Biochemist: The target is bacterial phosphoribosyl-ATP pyrophosphatase: MNEKKDILERLSNLLIERKNHAGDSSYTAQLYNAGNEKILEKIKEESSELVEAGKAETVIKKEIVHEAADLWFHTMVLLAFNEINPLEILNELERREGVSGIEEKSRRS
The starting nanobody is: QVQLQESGGGLVQPGGSLRLSCAASGTSDNLQSMGWYRQAPGKERELVASISFGILINYAESVEGRFTISRDNVKNTLYLQMNSLKPEDTAMYYCRDEKSRSWGQGTQVTVSS

Backbone model:
């Protein structure tokens, strides 16, 4: 649904915008201020937590979704920190599918 | 390890306002994601409002436009400003740190004439 893609676009825009607000003390601002190594540490931590959620003897679907979302978020922070639009992840996946989503949608509307 | 303490509840008339506070301690890091939940007698605990990653804010439909969640990152305190209170807002209100899954002890909000 377009609204779900809209959340990734909105989050990407927020992450780019927040990079330039050095006076902000939010969690995201603290990640940017701490820099590349801290962001990478969080990615490793969130990846391990997703693995643990997936290994649980009784799998709780919401736990897996929560840990996956945490990992996605921190991956997007790393991209924004390195001057890469986080939506490039979607562009890369679309390239592998062989059809531009924007081009197809324009022709079908 | 994360300790949460709610305050600010009380008895208020319909249409009134309250501001809830949740002080967080036991960590040196800014908490990633926090939320306010409530539980009325005989009902399940439900999400009222949340801040995720310090930048994404969500509200339950029943409180949207009336409640405002905010965070003071210096004081490490989460707030819930509740305006235009209704009797159906009566509940025990809980603060939660989503990462550690820690809960506070709760603060009672009672809306009655």
């Amino acid at each position: 649904m377009n609204e779900k893609k809209d959340i990734l676009e909105r989050l990407s825009n927020l992450l780019i915008e927040r990079k330039n607000h050095a006076g902000d003390s939010s969690y995201t601002a603290q990640l940017y201020n701490a820099g590349n190594e801290k962001i990478l540490e969080k990615i490793k931590e969130e990846s391990s937590e997703l693995v643990e959620a997936g290994k649980a003897e009784t799998v709780i679907k919401k736990e897996i979704v929560h840990e996956a979302a945490d990992l996605w978020f921190h991956t997007m922070v790393l991209l924004a920190f390195n001057e890469i639009n986080p939506l490039e992840i979607l562009n890369e996946l679309e390239r592998r599918e062989g059809v531009s989503g924007i081009e197809e949608k324009s022709r079908r509307s | 390890q994360v300790q949460l303490q709610e305050s600010g509840g009380g008895l208020v008339q319909p249409g009134g306002s309250l501001r809830l506070s949740c002080a967080a301690s036991g960590t040196s890091d800014n908490l990633q994601s926090m939320g306010w939940y409530r539980q009325a007698p005989g009902k399940e605990r439900e999400l009222v409002a949340s801040i995720s990653f310090g930048i994404l804010i969500n509200y339950a439909e029943s409180v949207e436009g009336r409640f405002t969640i905010s965070r003071d990152n210096v004081k490490n305190t989460l707030y819930l400003q509740m305006n235009s209170l209704k009797p159906e807002d009566t509940a025990m209100y809980y603060c939660r740190d989503e990462k550690s899954r820690s809960w506070g002890q709760g603060t009672q909000v009672t809306v009655s004439s």

Structural biologist: All structures and binding outcomes here are predicted rather than measured.

Biochemist: Numbering each chain sequentially, what do p.Phe53Leu and p.Leu56Phe do in the binder's CDR2?

Structural biologist: Phe53 rests against target Asp70 and Phe73, its backbone hydrogen-bonding to Thr28, while Leu56 meets target Leu11. The pair is predicted to be severely damaging. No reliable binding mode emerges, and either substitution could be responsible.

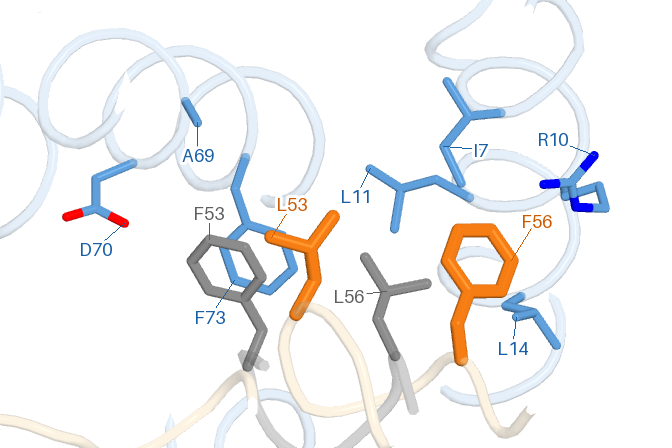
p.Phe53Leu and p.Leu56Phe near target Leu11, Asp70 and Phe73, with old side chains gray, new ones orange and target residues blue. Here and below, any dashes link polar atoms that lie close in one sampled model; the text goes by what most predictions agree on, which may be fewer bonds.

Biochemist: What about p.Asn30Ser in CDR1 with p.Arg101Lys in CDR3?

Structural biologist: Asn30 touches target Gln30 and hydrogen-bonds to Ser25's backbone; Arg101 forms a salt bridge with target Glu63. These are predicted to be tolerated, without gain. Lysine keeps the bridge, while serine only grazes target Tyr27 and Gln30, suggesting Asn30 contributes little here.

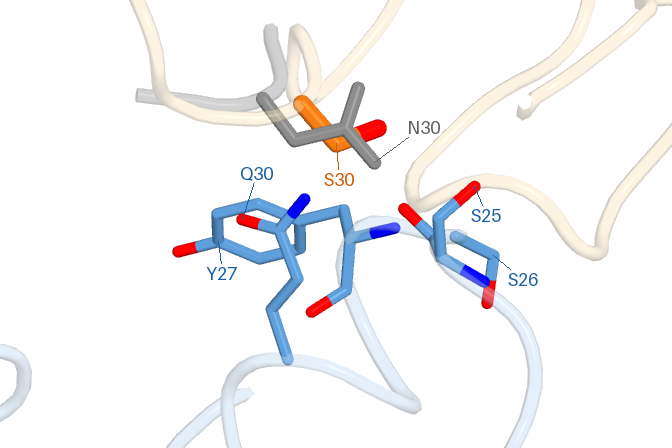
p.Asn30Ser near target Ser25, Tyr27 and Gln30.

Biochemist: And p.Phe53Ile with p.Lys99Met?

Structural biologist: Besides Phe53's contacts, this affects CDR3's salt bridges from Lys99 to target Glu46, Glu49, Glu67 and Asp70. It is predicted to be heavily damaging. Docking becomes uncertain, plausibly through losing the ring, the positive charge or both.

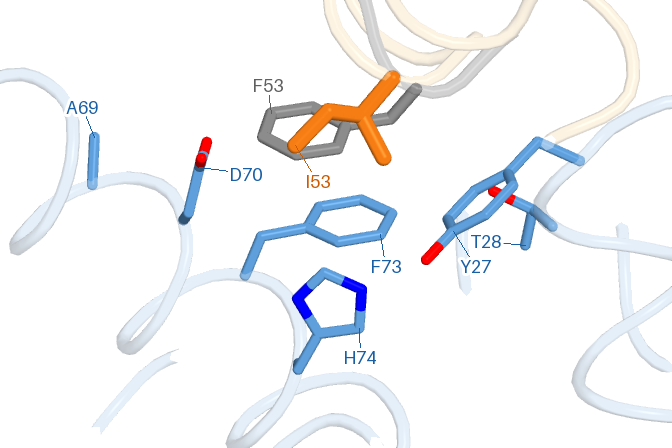
p.Phe53Ile, overlaid on the earlier pose, near target Asp70 and Phe73.

Biochemist: How do p.Phe53Trp and p.Ile55Leu fare?

Structural biologist: Phe53's neighbour in CDR2, Ile55, contacts target Leu11, Leu14, Arg18 and Phe73. The combination is predicted to be advantageous and becomes the current lead. Trp53 additionally reaches target Tyr27 and Ala69, Leu55 trades Leu11 for Leu15 and Thr28, and binder Gly54's backbone bonds to Arg18. This largely hydrophobic patch may be better filled.

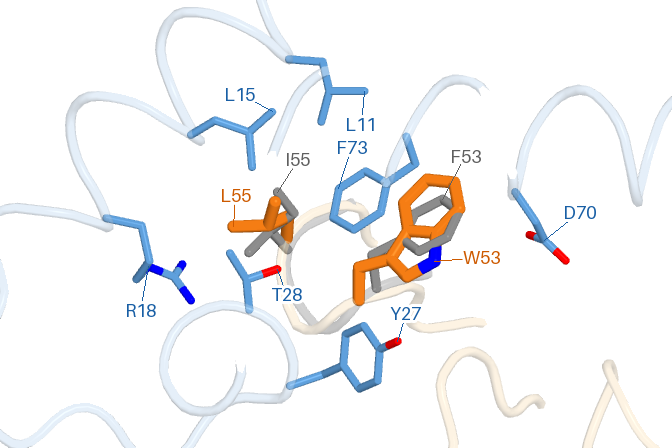
p.Phe53Trp and p.Ile55Leu near target Leu15, Tyr27 and Phe73.

Biochemist: What happens with p.Leu31Ile and p.Gln32Tyr in CDR1?

Structural biologist: Leu31 brushes target Tyr27; Gln32 lies against it and now hydrogen-bonds to Glu46. This design is predicted to be advantageous too, becoming the current lead. Ile31 makes no lasting contact, but Tyr32 meets target Tyr27, Asp70 and His74, hydrogen-bonding to Glu46 and Asp70. Binder Asp29 and Asn30 also gain bonds to target lysines. A ring with a hydroxyl plausibly suits this aromatic, acidic site, though its effect isn't isolated.

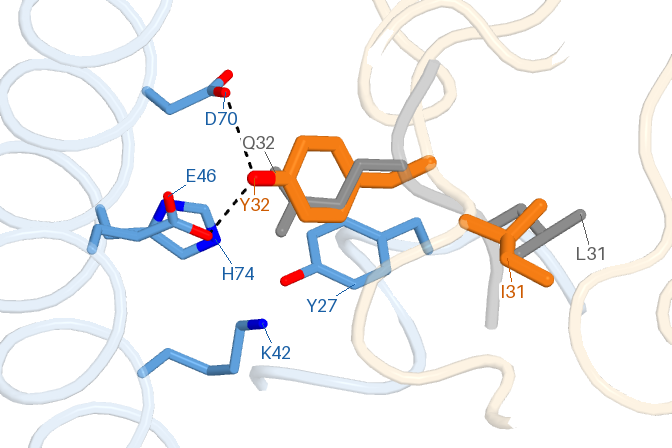
p.Leu31Ile and p.Gln32Tyr near target Tyr27, Glu46, Asp70 and His74.

Biochemist: Then p.Trp53Glu with p.Lys99Arg?

Structural biologist: Trp53 contacts target Tyr27 and Phe73 and bonds to Thr28 and Asp70; Lys99 holds the acidic cluster. Replacing both is predicted to be very damaging. The binder has no dependable placement. Asp70 may repel glutamate, or arginine may fit poorly.

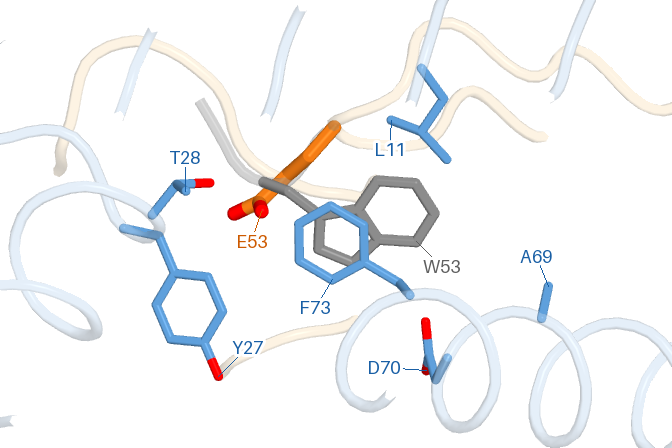
p.Trp53Glu near target Tyr27, Asp70 and Phe73.

Biochemist: Suppose p.Trp53Phe accompanies p.Arg101Lys?

Structural biologist: Trp53 has those same partners, and Arg101 now only skims target Glu63 and His66. Both together are predicted to be tolerated, leaving the current lead unchanged. Phe53 loses the Asp70 bond but retains Tyr27, Thr28 and Phe73, and Lys101 pairs with Glu63. Either ring seems adequate.

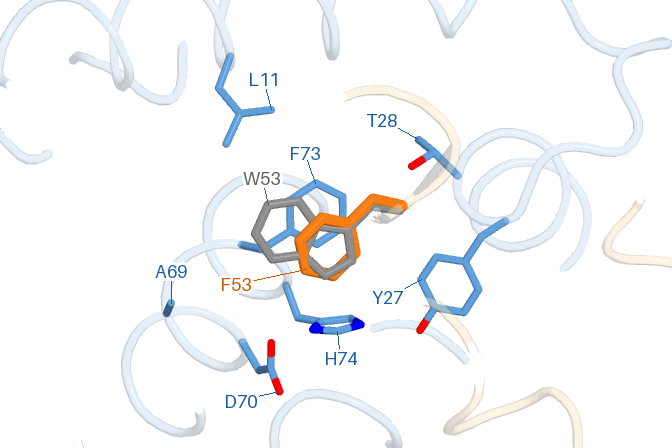
p.Trp53Phe near target Tyr27, Thr28 and Phe73.

Biochemist: What of p.Tyr32Phe and p.Leu55Tyr?

Structural biologist: Tyr32 bonds to target Glu46 and Asp70, while Leu55 nestles among target Leu14, Leu15, Arg18, Thr28 and Phe73. The change is predicted to be strongly damaging. No convincing complex forms, perhaps because of the missing hydroxyl at 32 or added bulk at 55.

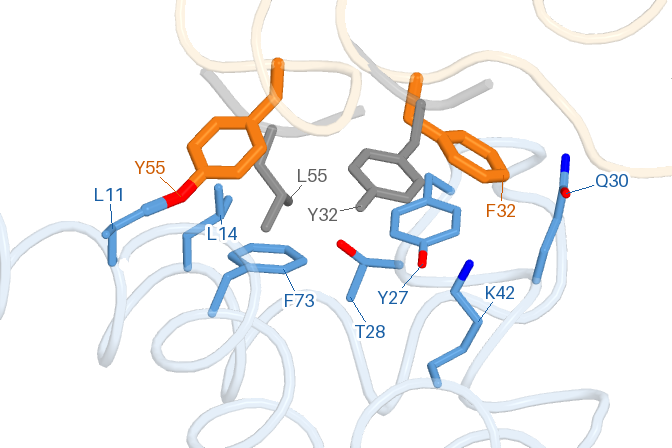
p.Tyr32Phe and p.Leu55Tyr near target Leu14, Tyr27 and Phe73.

Biochemist: And p.Tyr32Gly with p.Leu55Tyr?

Structural biologist: This removes the ring lying against target Tyr27 and His74, and alters the same leucine site. It is predicted to be badly damaging. The binder shifts, Gly32 scarcely reaches Tyr27, and CDR1's bonds to target Lys38 and Lys42 disappear. Tyr55 leaves Phe73 and bonds to target Ala29's backbone, possibly too large for leucine's place.

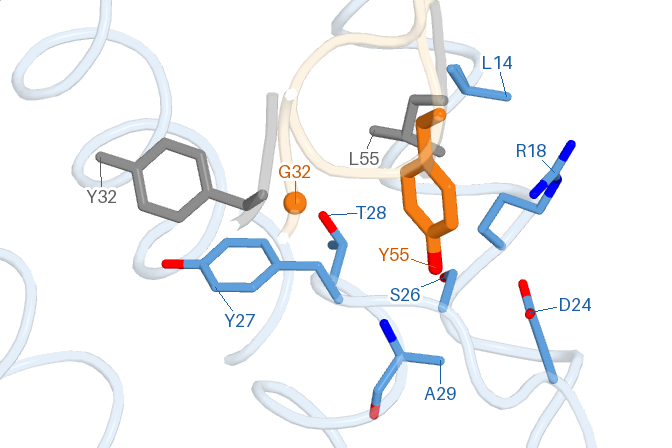
p.Tyr32Gly and p.Leu55Tyr near target Arg18, Tyr27 and Ala29.

Biochemist: How about p.Trp53Phe with p.Leu55Tyr?

Structural biologist: Both original residues touch target Thr28 and Phe73. This pairing is predicted to be severely damaging, with no trustworthy pose. Since Phe53 is tolerated alongside Leu55, Tyr55 is the likelier cause.

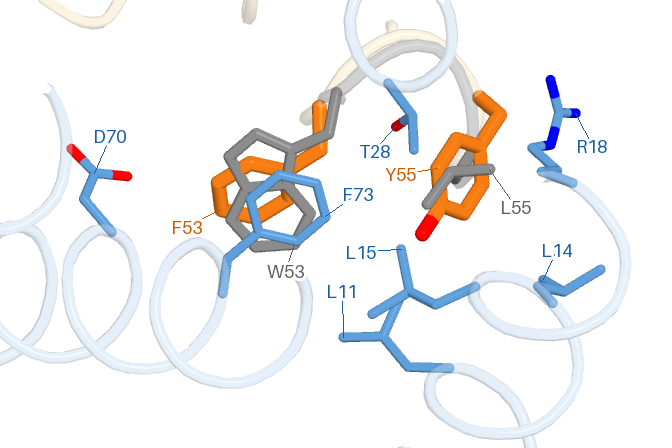
p.Trp53Phe and p.Leu55Tyr near target Leu15, Thr28 and Phe73.

Biochemist: What if p.Trp53Phe comes with p.Leu55Ile?

Structural biologist: Trp53 currently reaches target Tyr27, and Leu55 target Leu14 and Thr28. Restoring the starting residues is predicted to be damaging, though less drastically. Those contacts go, as does binder Gly54's bond to Arg18. Given the tolerance for Phe53, isoleucine's branching near the backbone probably fits less well.

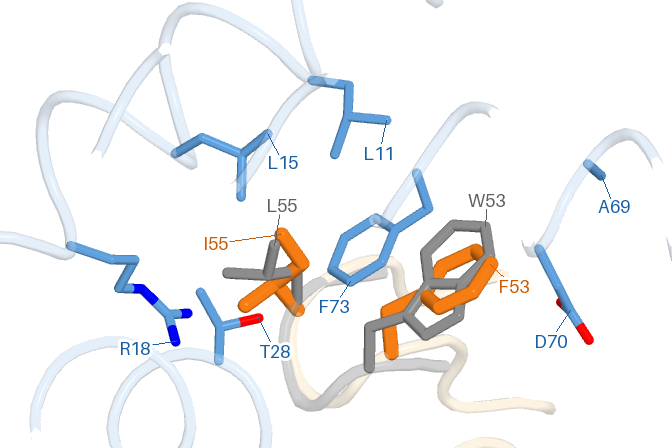
p.Trp53Phe and p.Leu55Ile near target Leu11, Arg18 and Phe73.

Biochemist: And p.Gly54Gln with p.Leu55Tyr?

Structural biologist: Gly54's backbone bonds to target Arg18, beside Leu55's hydrophobic site. The design is predicted to be highly damaging, and its position is unresolved. Tyr55 alone might explain that, so glutamine's effect remains unclear.

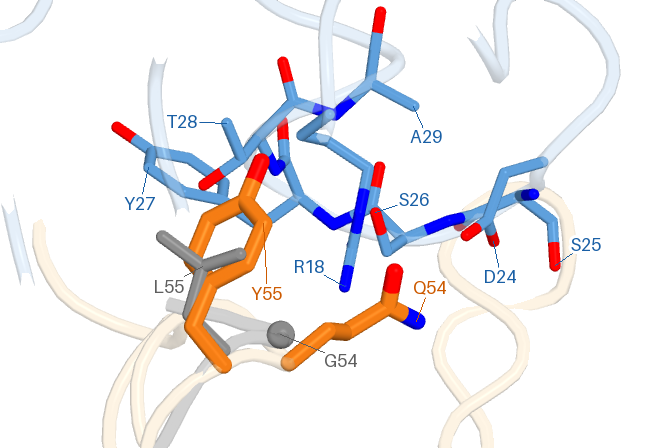
p.Gly54Gln and p.Leu55Tyr, overlaid on the earlier pose, near target Arg18 and Thr28.

Biochemist: What do p.Asp29Val and p.Leu56Val do?

Structural biologist: Asp29 forms a salt bridge with target Lys38 and a backbone bond to Lys42; Leu56 touches target Leu11. They are predicted to be very damaging, giving no credible arrangement. Valine lacks aspartate's charge and leucine's reach, and either loss could matter.

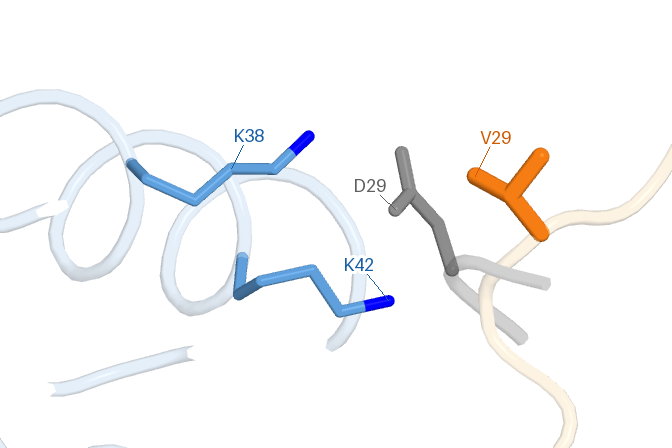
p.Asp29Val, overlaid on the earlier pose, near target Lys38 and Lys42.

Biochemist: What about p.Asn30Leu with p.Trp53Gln?

Structural biologist: Asn30 now hydrogen-bonds to target Lys42 and Glu45, and Trp53 lies against target Tyr27 and Phe73. Here the substitutions are predicted to be heavily damaging. Docking is again unreliable, perhaps because leucine's side chain cannot hydrogen-bond and glutamine offers no ring.

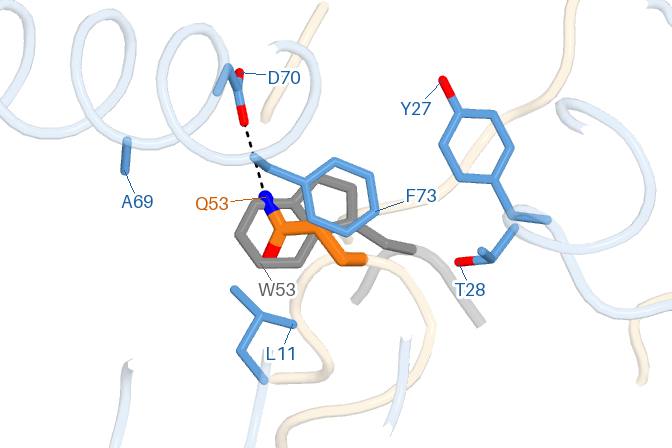
p.Trp53Gln near target Tyr27, Asp70 and Phe73.

Biochemist: And p.Leu55Thr with p.Leu56Phe?

Structural biologist: These leucines cover target Leu11, Leu14, Leu15 and their neighbours. Exchanging them is predicted to be strongly damaging. Phe56 keeps Leu11 and adds target Ile7, but Thr55 retains only Leu14, and binder Trp53 loses Tyr27. Small, polar threonine probably underfills the site, though phenylalanine may contribute.

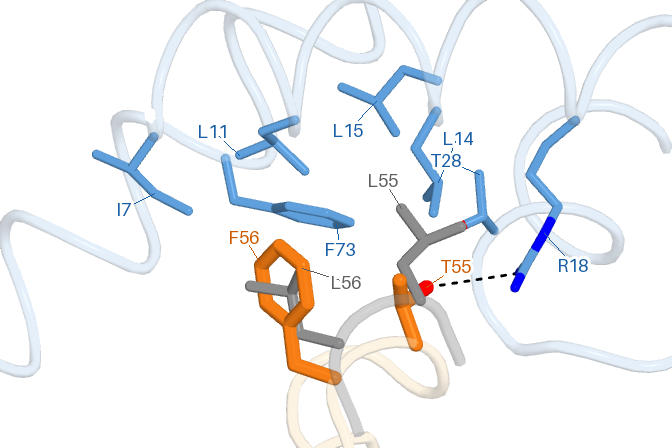
p.Leu55Thr and p.Leu56Phe near target Ile7, Leu11 and Leu14.

Biochemist: How do p.Gly54Arg and p.Leu56Ile fare?

Structural biologist: Gly54 bonds to target Arg18 and Leu56 meets target Leu11. This pair is predicted to be badly damaging, with no clear binding mode. Arginine might crowd the loop or repel Arg18, but isoleucine isn't excluded.

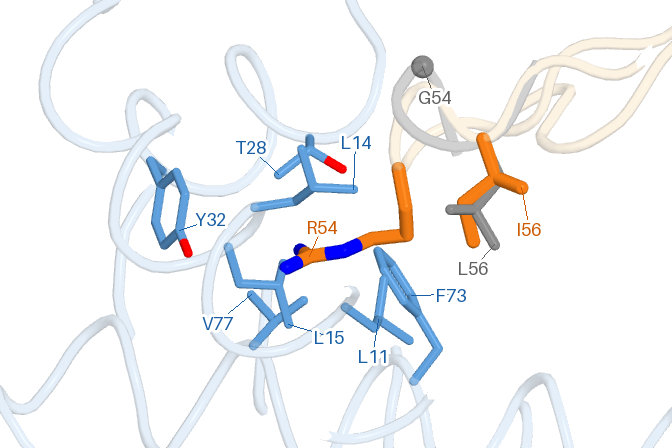
p.Gly54Arg and p.Leu56Ile, overlaid on the earlier pose, near target Leu11, Leu14 and Phe73.

Biochemist: And p.Ser52Glu with p.Trp53Phe?

Structural biologist: CDR2's Ser52 has no persistent target contact, whereas Trp53 engages target Tyr27, Thr28, Asp70 and Phe73. The result is predicted to be severely damaging. Phe53 loses Tyr27 and Thr28. Its earlier tolerance points to Glu52, but that makes no stable contact either, so contacts don't explain why.

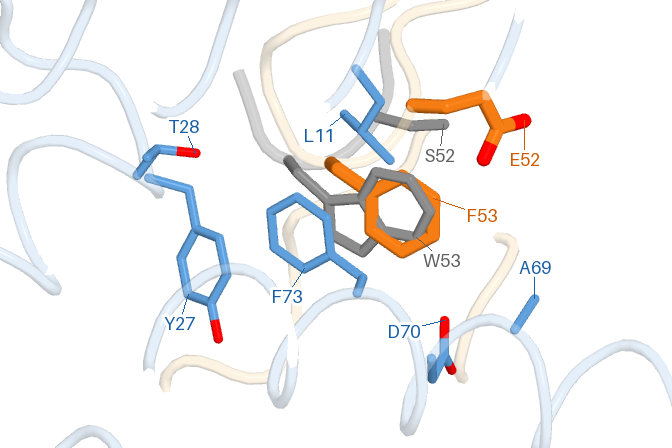
p.Ser52Glu and p.Trp53Phe near target Tyr27, Thr28 and Phe73.

Biochemist: Which design is best overall?

Structural biologist: The current lead, carrying p.Leu31Ile, p.Gln32Tyr, p.Phe53Trp and p.Ile55Leu, is predicted to be far better than the start, with moderate confidence in its interface.
Its sequence is: QVQLQESGGGLVQPGGSLRLSCAASGTSDNIYSMGWYRQAPGKERELVASISWGLLINYAESVEGRFTISRDNVKNTLYLQMNSLKPEDTAMYYCRDEKSRSWGQGTQVTVSS

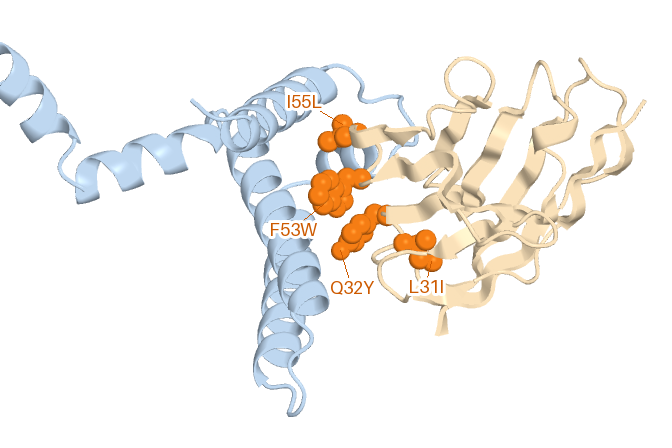
The final complex, target pale blue and binder pale orange, with side chains differing from the start as orange spheres.

Biochemist: So what does this target want?

Structural biologist: The predictions favor tryptophan or phenylalanine at binder position 53, against target Tyr27 and Phe73, and leucine at 55, against target Leu14 and Leu15. They also favor Tyr32, whose ring and hydroxyl suit target Tyr27, Glu46 and Asp70.

On less direct evidence, keep binder Lys99 facing the acidic cluster, Asp29 and polar Asn30 facing the lysines, Gly54 beside target Arg18, and Leu56 against target Leu11. Position 101 accepts arginine or lysine.

Avoid tyrosine, threonine or isoleucine at 55, non-aromatic residues at 53, and glutamate at 52, remembering that these substitutions are all judged in pairs.